How does a nanobody grip a surface that mixes charged side chains, small nonpolar patches and exposed backbone? Every polar group it covers gives up water and needs a partner in return. That is the problem at this site on a type 11 methyltransferase from Halobacteriales.

The target, possibly one domain of the protein: MPPADGARLRAGIDLADGSVRRGVDLGGGPGRGARAVGEVDWTVVDVADGMLRRARRRGLTAVTGDATRLPVREGTVDAVLVVDALHHMPDHETVLCEVARVLRPGGVVVLREFDPRTVRGRALVAAEAAVGFGSTFRTPDSLAGALERAGLSARVLDRGFGYTVAGVA

The starting nanobody: QVQLVESGGGLVQPGGSLRLSCAASGFTLINYHLYWVRQAPGKGPEWLSHMNGSRNLRKYTDSVKGRFTISRDNAKNTLYLQMNSLKPDDTAVYYCVARSPSDIPTKYWGQGTQVTVSS

Co-folded model of the target and the binder:
Amino acid sequence: MPPADGARLRAGIDLADGSVRRGVDLGGGPGRGARAVGEVDWTVVDVADGMLRRARRRGLTAVTGDATRLPVREGTVDAVLVVDALHHMPDHETVLCEVARVLRPGGVVVLREFDPRTVRGRALVAAEAAVGFGSTFRTPDSLAGALERAGLSARVLDRGFGYTVAGVA
Amino acid sequence: QVQLVESGGGLVQPGGSLRLSCAASGFTLINYHLYWVRQAPGKGPEWLSHMNGSRNLRKYTDSVKGRFTISRDNAKNTLYLQMNSLKPDDTAVYYCVARSPSDIPTKYWGQGTQVTVSS
């Protein structure tokens, strides 16, 4: 998997209104998204204990959590990152509604995903199906639409095999 | 030309209520993302409430949830903030903000109205 583009993720974060001091790295594993974007107090939320231990060894706050029921109060988070993680989550609509719930007014979510309509994207879909992952990949426009349905203002920041979409609460 | 004008601020005792109004001209509020933002002395702006007009969704920051209510009257093209159970910490200049539906960075700000909560 290509590494996260810190500059693109930062460009998404900069769409937030007001200061971004507190954030959640959702499904962040060892904290790749959090490490790529500095100057924010990231909490990694993941279901996998091994990933949380890796994040903690890198000095990140890490909490076990279900993306469809985040252990975070409504309106308390400035930013959410979802980097290379959404396609592994069930019920994207519920996940994005939870993301929208925890974001304060003017807060931002930035998602990095893989476009299944590209040549490399079709190969990725096939590979994950072959190993039995229950992954659901979205195109950039489909993801932007899902963010709008969750009540966010969505913007596709770039396109390609790896793409970035932002949503502002 | 797009304009937002806030009114309804003033001096109120702790525990009191105020309703702020924000009259819009040059555009209709119904398709915009609408916000109330306050700035207390010596502090950065705090984004308090959001209303997604097309979805009729409302959101609040933790500090005001349960005490403040955002609403609008489409016929009057006016946004409101009902503020109940006011505390001295609510003392600030209050602004309404409208975000363009077609361009996230483009926002229109009112001039602000002062709210002072003091015995």
């Amino acid at each position: 998997m290509p590494p996260a583009d810190g500059a693109r993720l930062r460009a998404g974060i900069d769409l937030a209104d007001g200061s971004v001091r507190r954030g959640v790295d959702l499904g962040g594993g060892p904290g790749r998204g959090a490490r790529a974007v500095g100057e924010v107090d990231w909490t990694v939320v993941d279901v996998a204990d091994g990933m949380l231990r890796r994040a903690r060894r890198r000095g990140l706050t890490a909490v076990t959590g279900d993306a469809t029921r985040l252990p975070v109060r409504e309106g308390t988070v400035d930013a959410v990152l979802v980097v290379d993680a959404l396609h592994h989550m069930p019920d994207h609509e519920t996940v994005l509604c939870e993301v929208a719930r925890v974001l304060r007014p003017g807060g931002v979510v930035v998602l990095r995903e893989f476009d299944p309509r590209t040549v490399r994207g079709r190969a990725l879909v096939a590979a994950e199906a072959a190993v039995g992952f229950g992954s659901t990949f979205r195109t950039p426009d489909s993801l932007a639409g899902a963010l709008e349905r969750a009540g966010l203002s969505a913007r596709v920041l770039d396109r390609g095999f790896g793409y970035t979409v932002a949503g502002v609460a | 030309q797009v304009q937002l004008v806030e009114s309804g601020g003033g001096l109120v005792q702790p525990g009191g209520s105020l309703r702020l109004s924000c009259a819009a001209s040059g555009f209709t509020l119904i398709n915009y993302h609408l916000y109330w933002v306050r700035q207390a002395p010596g502090k950065g702006p705090e984004w308090l409430s959001h209303m997604n007009g097309s979805r009729n969704l409302r959101k609040y920051t933790d500090s005001v949830k349960g005490r403040f209510t955002i609403s609008r009257d489409n016929a009057k093209n006016t946004l409101y903030l009902q503020m109940n159970s006011l505390k001295p910490d609510d003392t600030a200049v209050y602004y309404c903000v409208a975000r363009s539906p077609s361009d996230i960075p483009t926002k229109y700000w009112g001039q602000g109205t002062q709210v002072t909560v003091s015995s």

Numbering is sequential along each chain, with no antibody scheme. At the start, binder Y35, W47 and H50 gather around target P105, while binder R99 and K107 form salt bridges with target D17. All structures and binding effects here are computed, not measured, and may be mistaken. Each variant is compared with the parent sequence, the best design so far.

## Positions 52, 55 and 104

What do N to T at position 52, R to T at 55 and I to P at 104 do? Together they are predicted to be harmless but no help, so the parent sequence stays.

In CDR2, T52 touches target G151 without asparagine's hydrogen bond to its backbone, and T55 loses target R149. In CDR3, proline gives up isoleucine's contacts with target S153 and V168 and only grazes R155. A new salt bridge from binder D103 to target R155 may offset these losses.

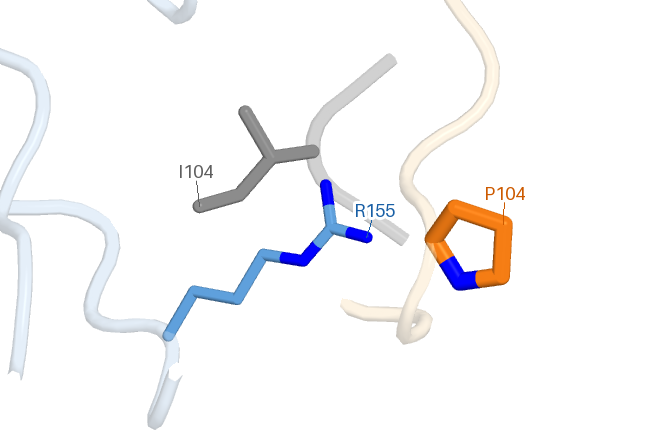
I to P at 104 near target R155, with the old binder laid onto the new pose (old side chain gray, new orange, target blue). Throughout, dashed lines are the polar contacts of just the one model drawn; only those that persist from model to model count as bonds in the text.

## Positions 102 and 105

How about S to R at position 102 with P to L at 105? The predicted effect is positive, and this becomes the parent sequence.

The binder's proline only brushes target L15 and R155, whereas leucine rests against R155, plausibly along the arginine's nonpolar stem. Binder I104 now reaches R155 too. Position 102 has no lasting contact either way, though the two edits are not tested separately.

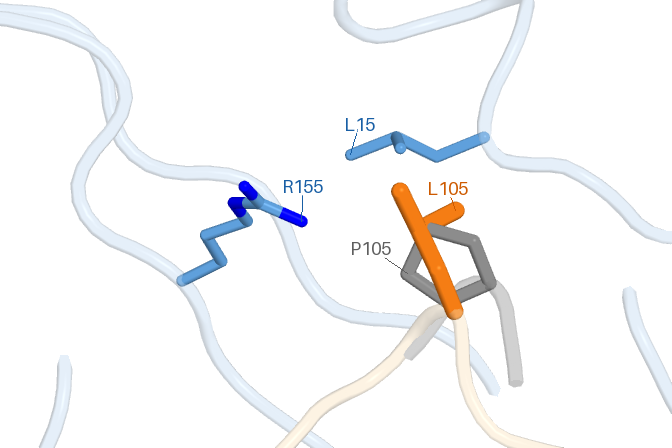
P to L at 105, with target L15 and R155.

## Positions 35 and 99

What follows from Y to A at position 35 and R to S at 99? The variant comes out far behind in the prediction and is dropped.

In the parent sequence, Y35 in CDR1 lies against target A169 and hydrogen-bonds to its backbone, while R99 pairs with target D17. The short replacements probably cannot do either job, but the variant has no reliable modelled placement to confirm this.

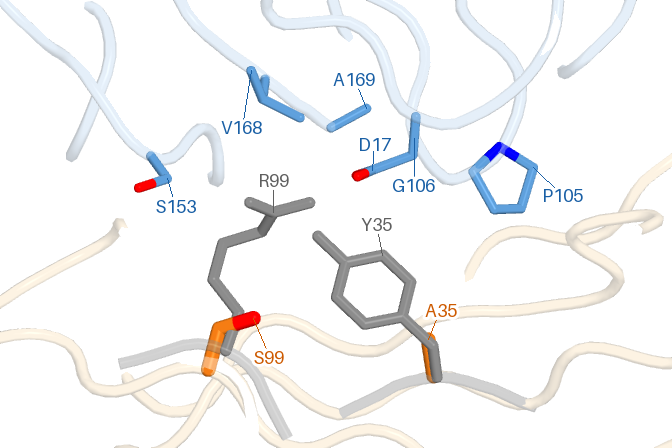
Y to A at 35 and R to S at 99, laid onto the earlier pose, with target D17, P105 and A169.

## Positions 52, 104 and 107

How do N to S at position 52, I to Y at 104 and K to R at 107 fare? The modelled interaction gets much weaker, and none is kept.

Binder 52 still touches target G151, and 107 still pairs with target D17. Tyrosine at 104 keeps target V168 and gains L15, including a backbone hydrogen bond, but leaves S153 and R155. The ring may be too bulky to lie along that target strand.

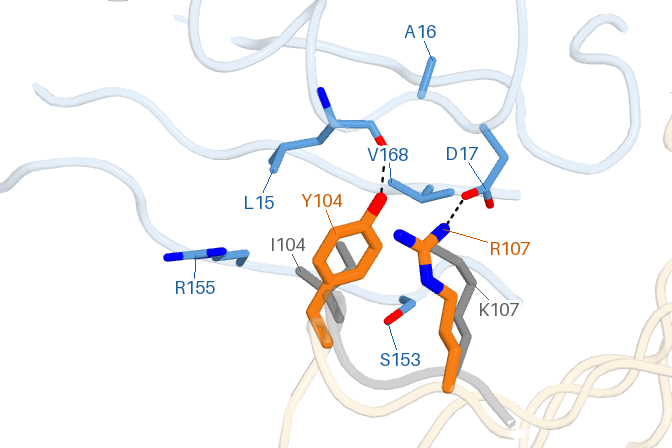
I to Y at 104 and K to R at 107, with target L15, D17 and V168.

## Positions 35 and 54

What about Y to N at position 35 with S to A at 54? The pair is predicted to be very harmful and is discarded.

No dependable complex emerges. Binder S54 has no stable contact to lose, so suspicion falls on 35: asparagine can hydrogen-bond, but probably lacks tyrosine's reach to target A169.

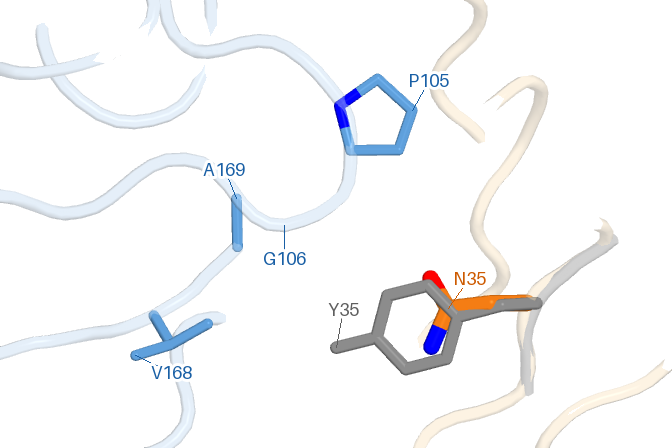
Y to N at 35, laid onto the earlier pose, with target P105 and A169.

## Positions 35 and 104

Where do Y to M at position 35 and I to H at 104 lead? This variant is far inferior by the score, leaving the parent sequence in place.

Methionine has no hydroxyl for the backbone of target A169, and histidine brings a polar ring where isoleucine meets target S153, R155 and V168. Either could matter, and the binder's placement is too uncertain to tell.

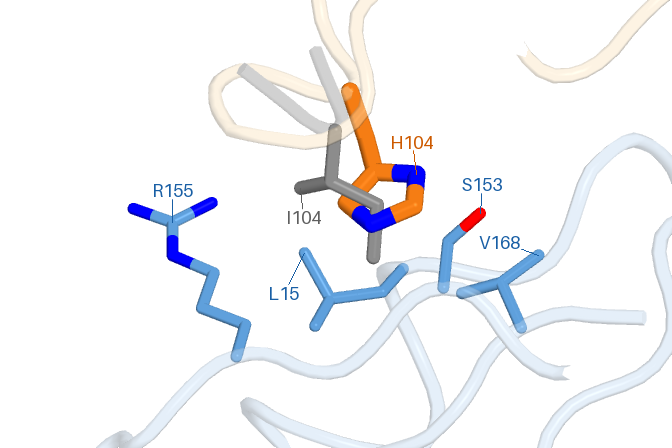
I to H at 104, with target S153, R155 and V168.

## Positions 52, 54 and 104

What happens with N to S at position 52, S to I at 54 and I to P at 104? The variant comes out ahead in the prediction, and all three edits carry forward.

Proline keeps isoleucine's contacts with target S153, R155 and V168 and adds A154, while the backbone of binder S100 gains a hydrogen bond to target S153. Binder S52 stays against target G151, and I54 finds no steady partner. The compact ring may help CDR3 settle along the strand. It sits differently in the first variant, so its fit seems to depend on its neighbours.

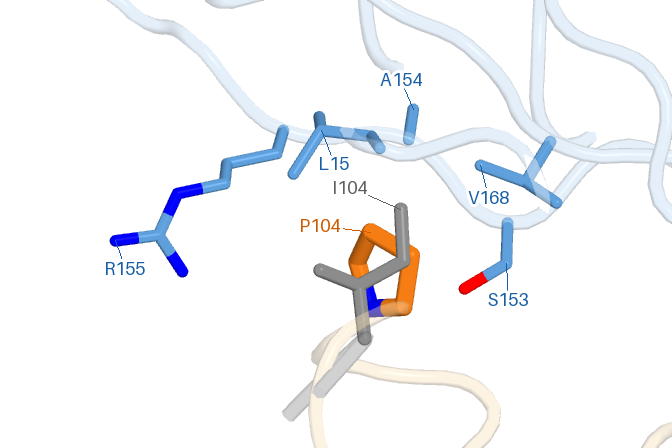
I to P at 104, with target S153, A154, R155 and V168.

## Positions 33 and 58

What is the effect of H to N at position 33 and R to I at 58? The modelled interaction gets stronger, giving a new parent sequence.

Histidine leans on target L152 and S153, which the smaller asparagine only skims. Binder 58 hardly reaches target E74 before or after. The benefit may be indirect: binder P101 gains a backbone-to-backbone hydrogen bond with target A154, and binder R99 now meets target S153.

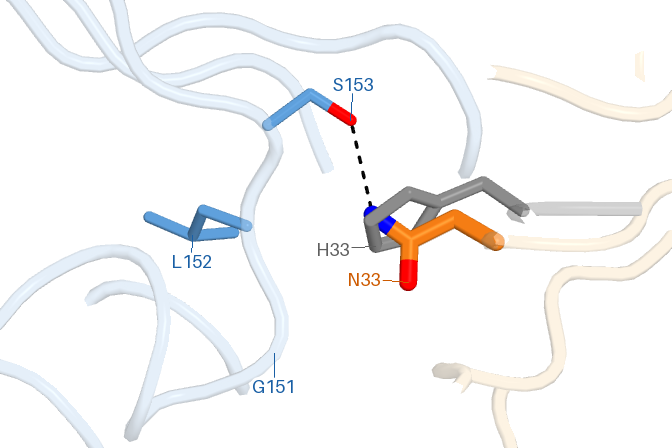
H to N at 33, with target G151, L152 and S153.

## Positions 100 and 104

How does CDR3 take S to Y at position 100 and P to Q at 104? The predicted effect is strongly negative, so both are set aside.

The variant cannot be placed with confidence. Both original residues contact target S153, and a bulky tyrosine or the loss of proline's rigidity could disturb the loop there.

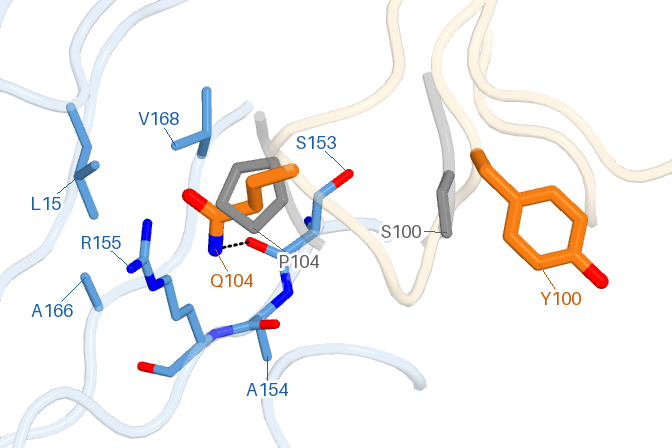
S to Y at 100 and P to Q at 104, with target S153, A154 and R155.

## Positions 30 and 52

What comes of I to S at position 30 and S to T at 52? They are predicted to be helpful and join the parent sequence.

Their own contacts do not explain it: binder 30 still has no steady partner, and 52 still touches target G151. Nearby, however, binder N33 gains a hydrogen bond to the G151 backbone, and binder I54 and R55 meet target R149 and A150. The loops may shift toward that helix, although binder K59 loses some packing.

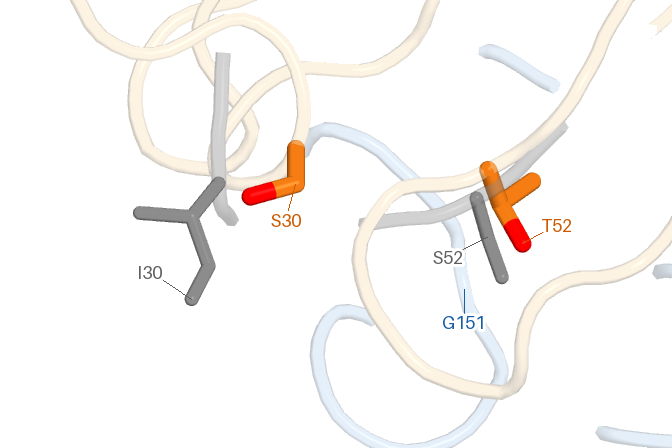
I to S at 30 and S to T at 52, with target G151.

## Positions 52, 101 and 104

What about T to L at position 52, P to Y at 101 and P to L at 104? By the score, the result is far inferior, and it goes no further.

Binder 52 moves from target G151 to A169, and the contacts with target R149 and A150 vanish. Binder Y101 loses the backbone hydrogen bond with target A154, while L104 retains only target S153 and V168. Larger side chains seem to spoil a close fit.

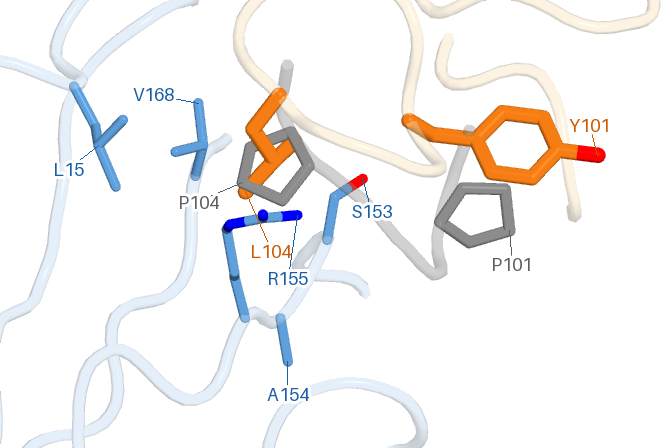
P to Y at 101 and P to L at 104, with target S153, A154 and V168.

## Positions 35 and 54 again

How do Y to M at position 35 and I to P at 54 compare? They come out far behind in the prediction and are not kept.

Neither new residue holds a contact. Tyrosine's packing against target P105 and A169 goes, along with its hydrogen bond. CDR2 also lets go of target R149 and A150, so the cost may come from both places.

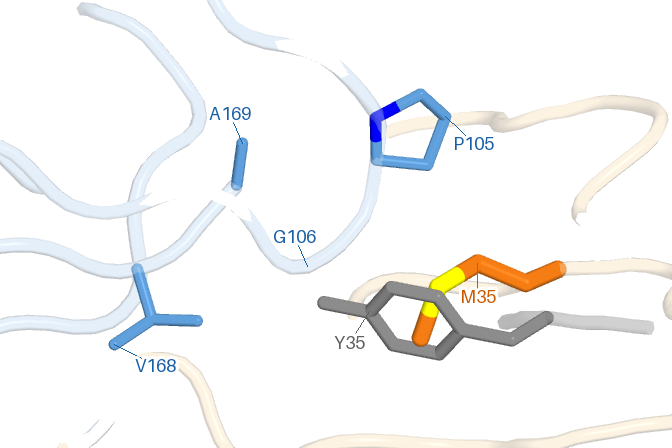
Y to M at 35, with target P105 and A169.

## Positions 54 and 104

What do I to K at position 54 and P to K at 104 bring? The modelled interaction gets far weaker, and the parent sequence stands.

There is no trustworthy structure to inspect. The original residues lie against target R149 and R155, respectively, so lysines might meet charge repulsion, and a long chain at 104 may also fit poorly.

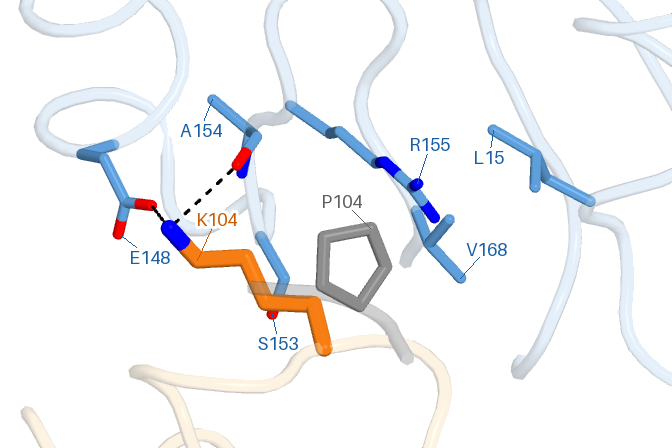
P to K at 104, with target S153, R155 and V168.

## Positions 35 and 55

What happens with Y to K at position 35 and R to G at 55? The predicted effect is sharply negative, and neither carries forward.

Lysine forms a salt bridge with target D17 but abandons target P105 and A169. Glycine loses target A150, and binder W47, H50 and K59 each shed packing. The new charge pair apparently cannot repay those losses.

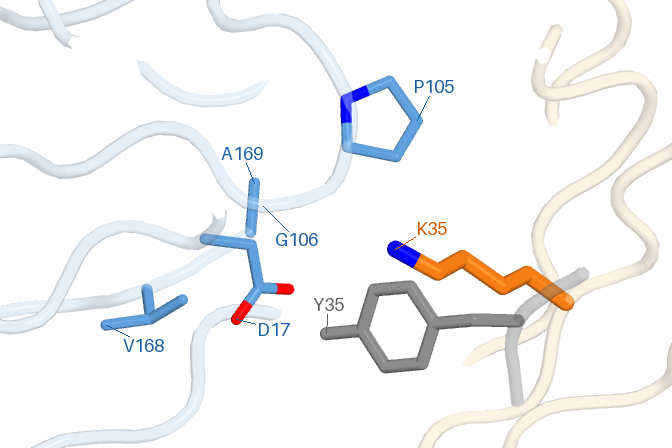
Y to K at 35, with target D17, P105 and A169.

## Positions 54 and 105

How do I to R at position 54 and L to G at 105 fare? They are predicted to be harmful, so the parent sequence is unchanged.

Arginine only grazes target E148 and R149, where isoleucine rests against R149. Glycine, with no side chain, gives up leucine's packing against target L15 and R155. Lost nonpolar contact is a plausible cause at both sites.

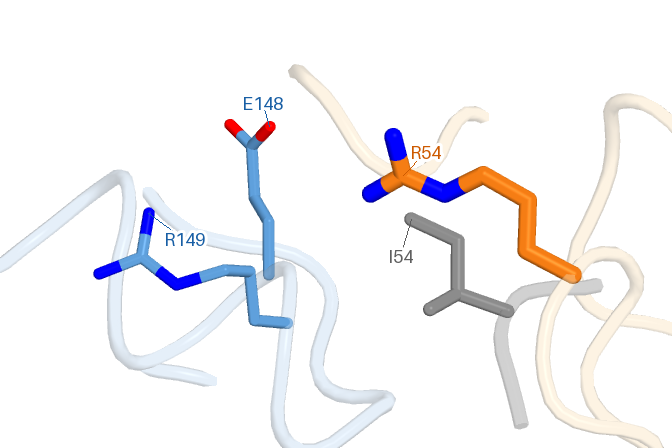
I to R at 54, with target E148 and R149.

## What this target wants

The best design is the variant that adds I to S at 30 and S to T at 52. It comes out far ahead of the start in the prediction, with a confidently modelled interface.

Its sequence: QVQLVESGGGLVQPGGSLRLSCAASGFTLSNYNLYWVRQAPGKGPEWLSHMTGIRNLIKYTDSVKGRFTISRDNAKNTLYLQMNSLKPDDTAVYYCVARSPRDPLTKYWGQGTQVTVSS

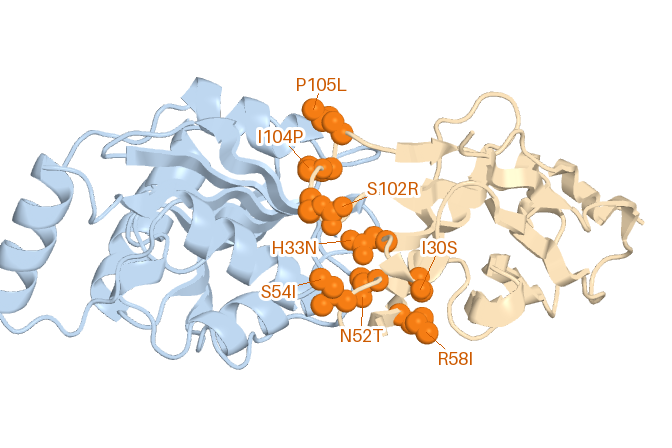
The final complex, with the target pale blue, the binder pale orange and side chains that differ from the start as orange spheres.

The predictions favor tyrosine at binder 35, offering a ring to target P105 and a hydrogen bond to the A169 backbone, flanked by binder W47 and H50. Along target S153 to R155, they favor backbone hydrogen bonds from binder S100 and P101, a compact proline at 104 and a nonpolar leucine at 105. Near target R149 to G151, they favor small polar residues at binder 33 and 52, with packing from I54 and R55. Complementary charges complete the interface: binder R99 and K107 meet target D17, and binder D62 and D103 meet target R73 and R155.

The predictions argue against replacing binder Y35, putting large or charged side chains at 104, crowding 100 and 101, or placing positive charge at 54. Because every variant combines edits, these preferences for single positions remain inferences.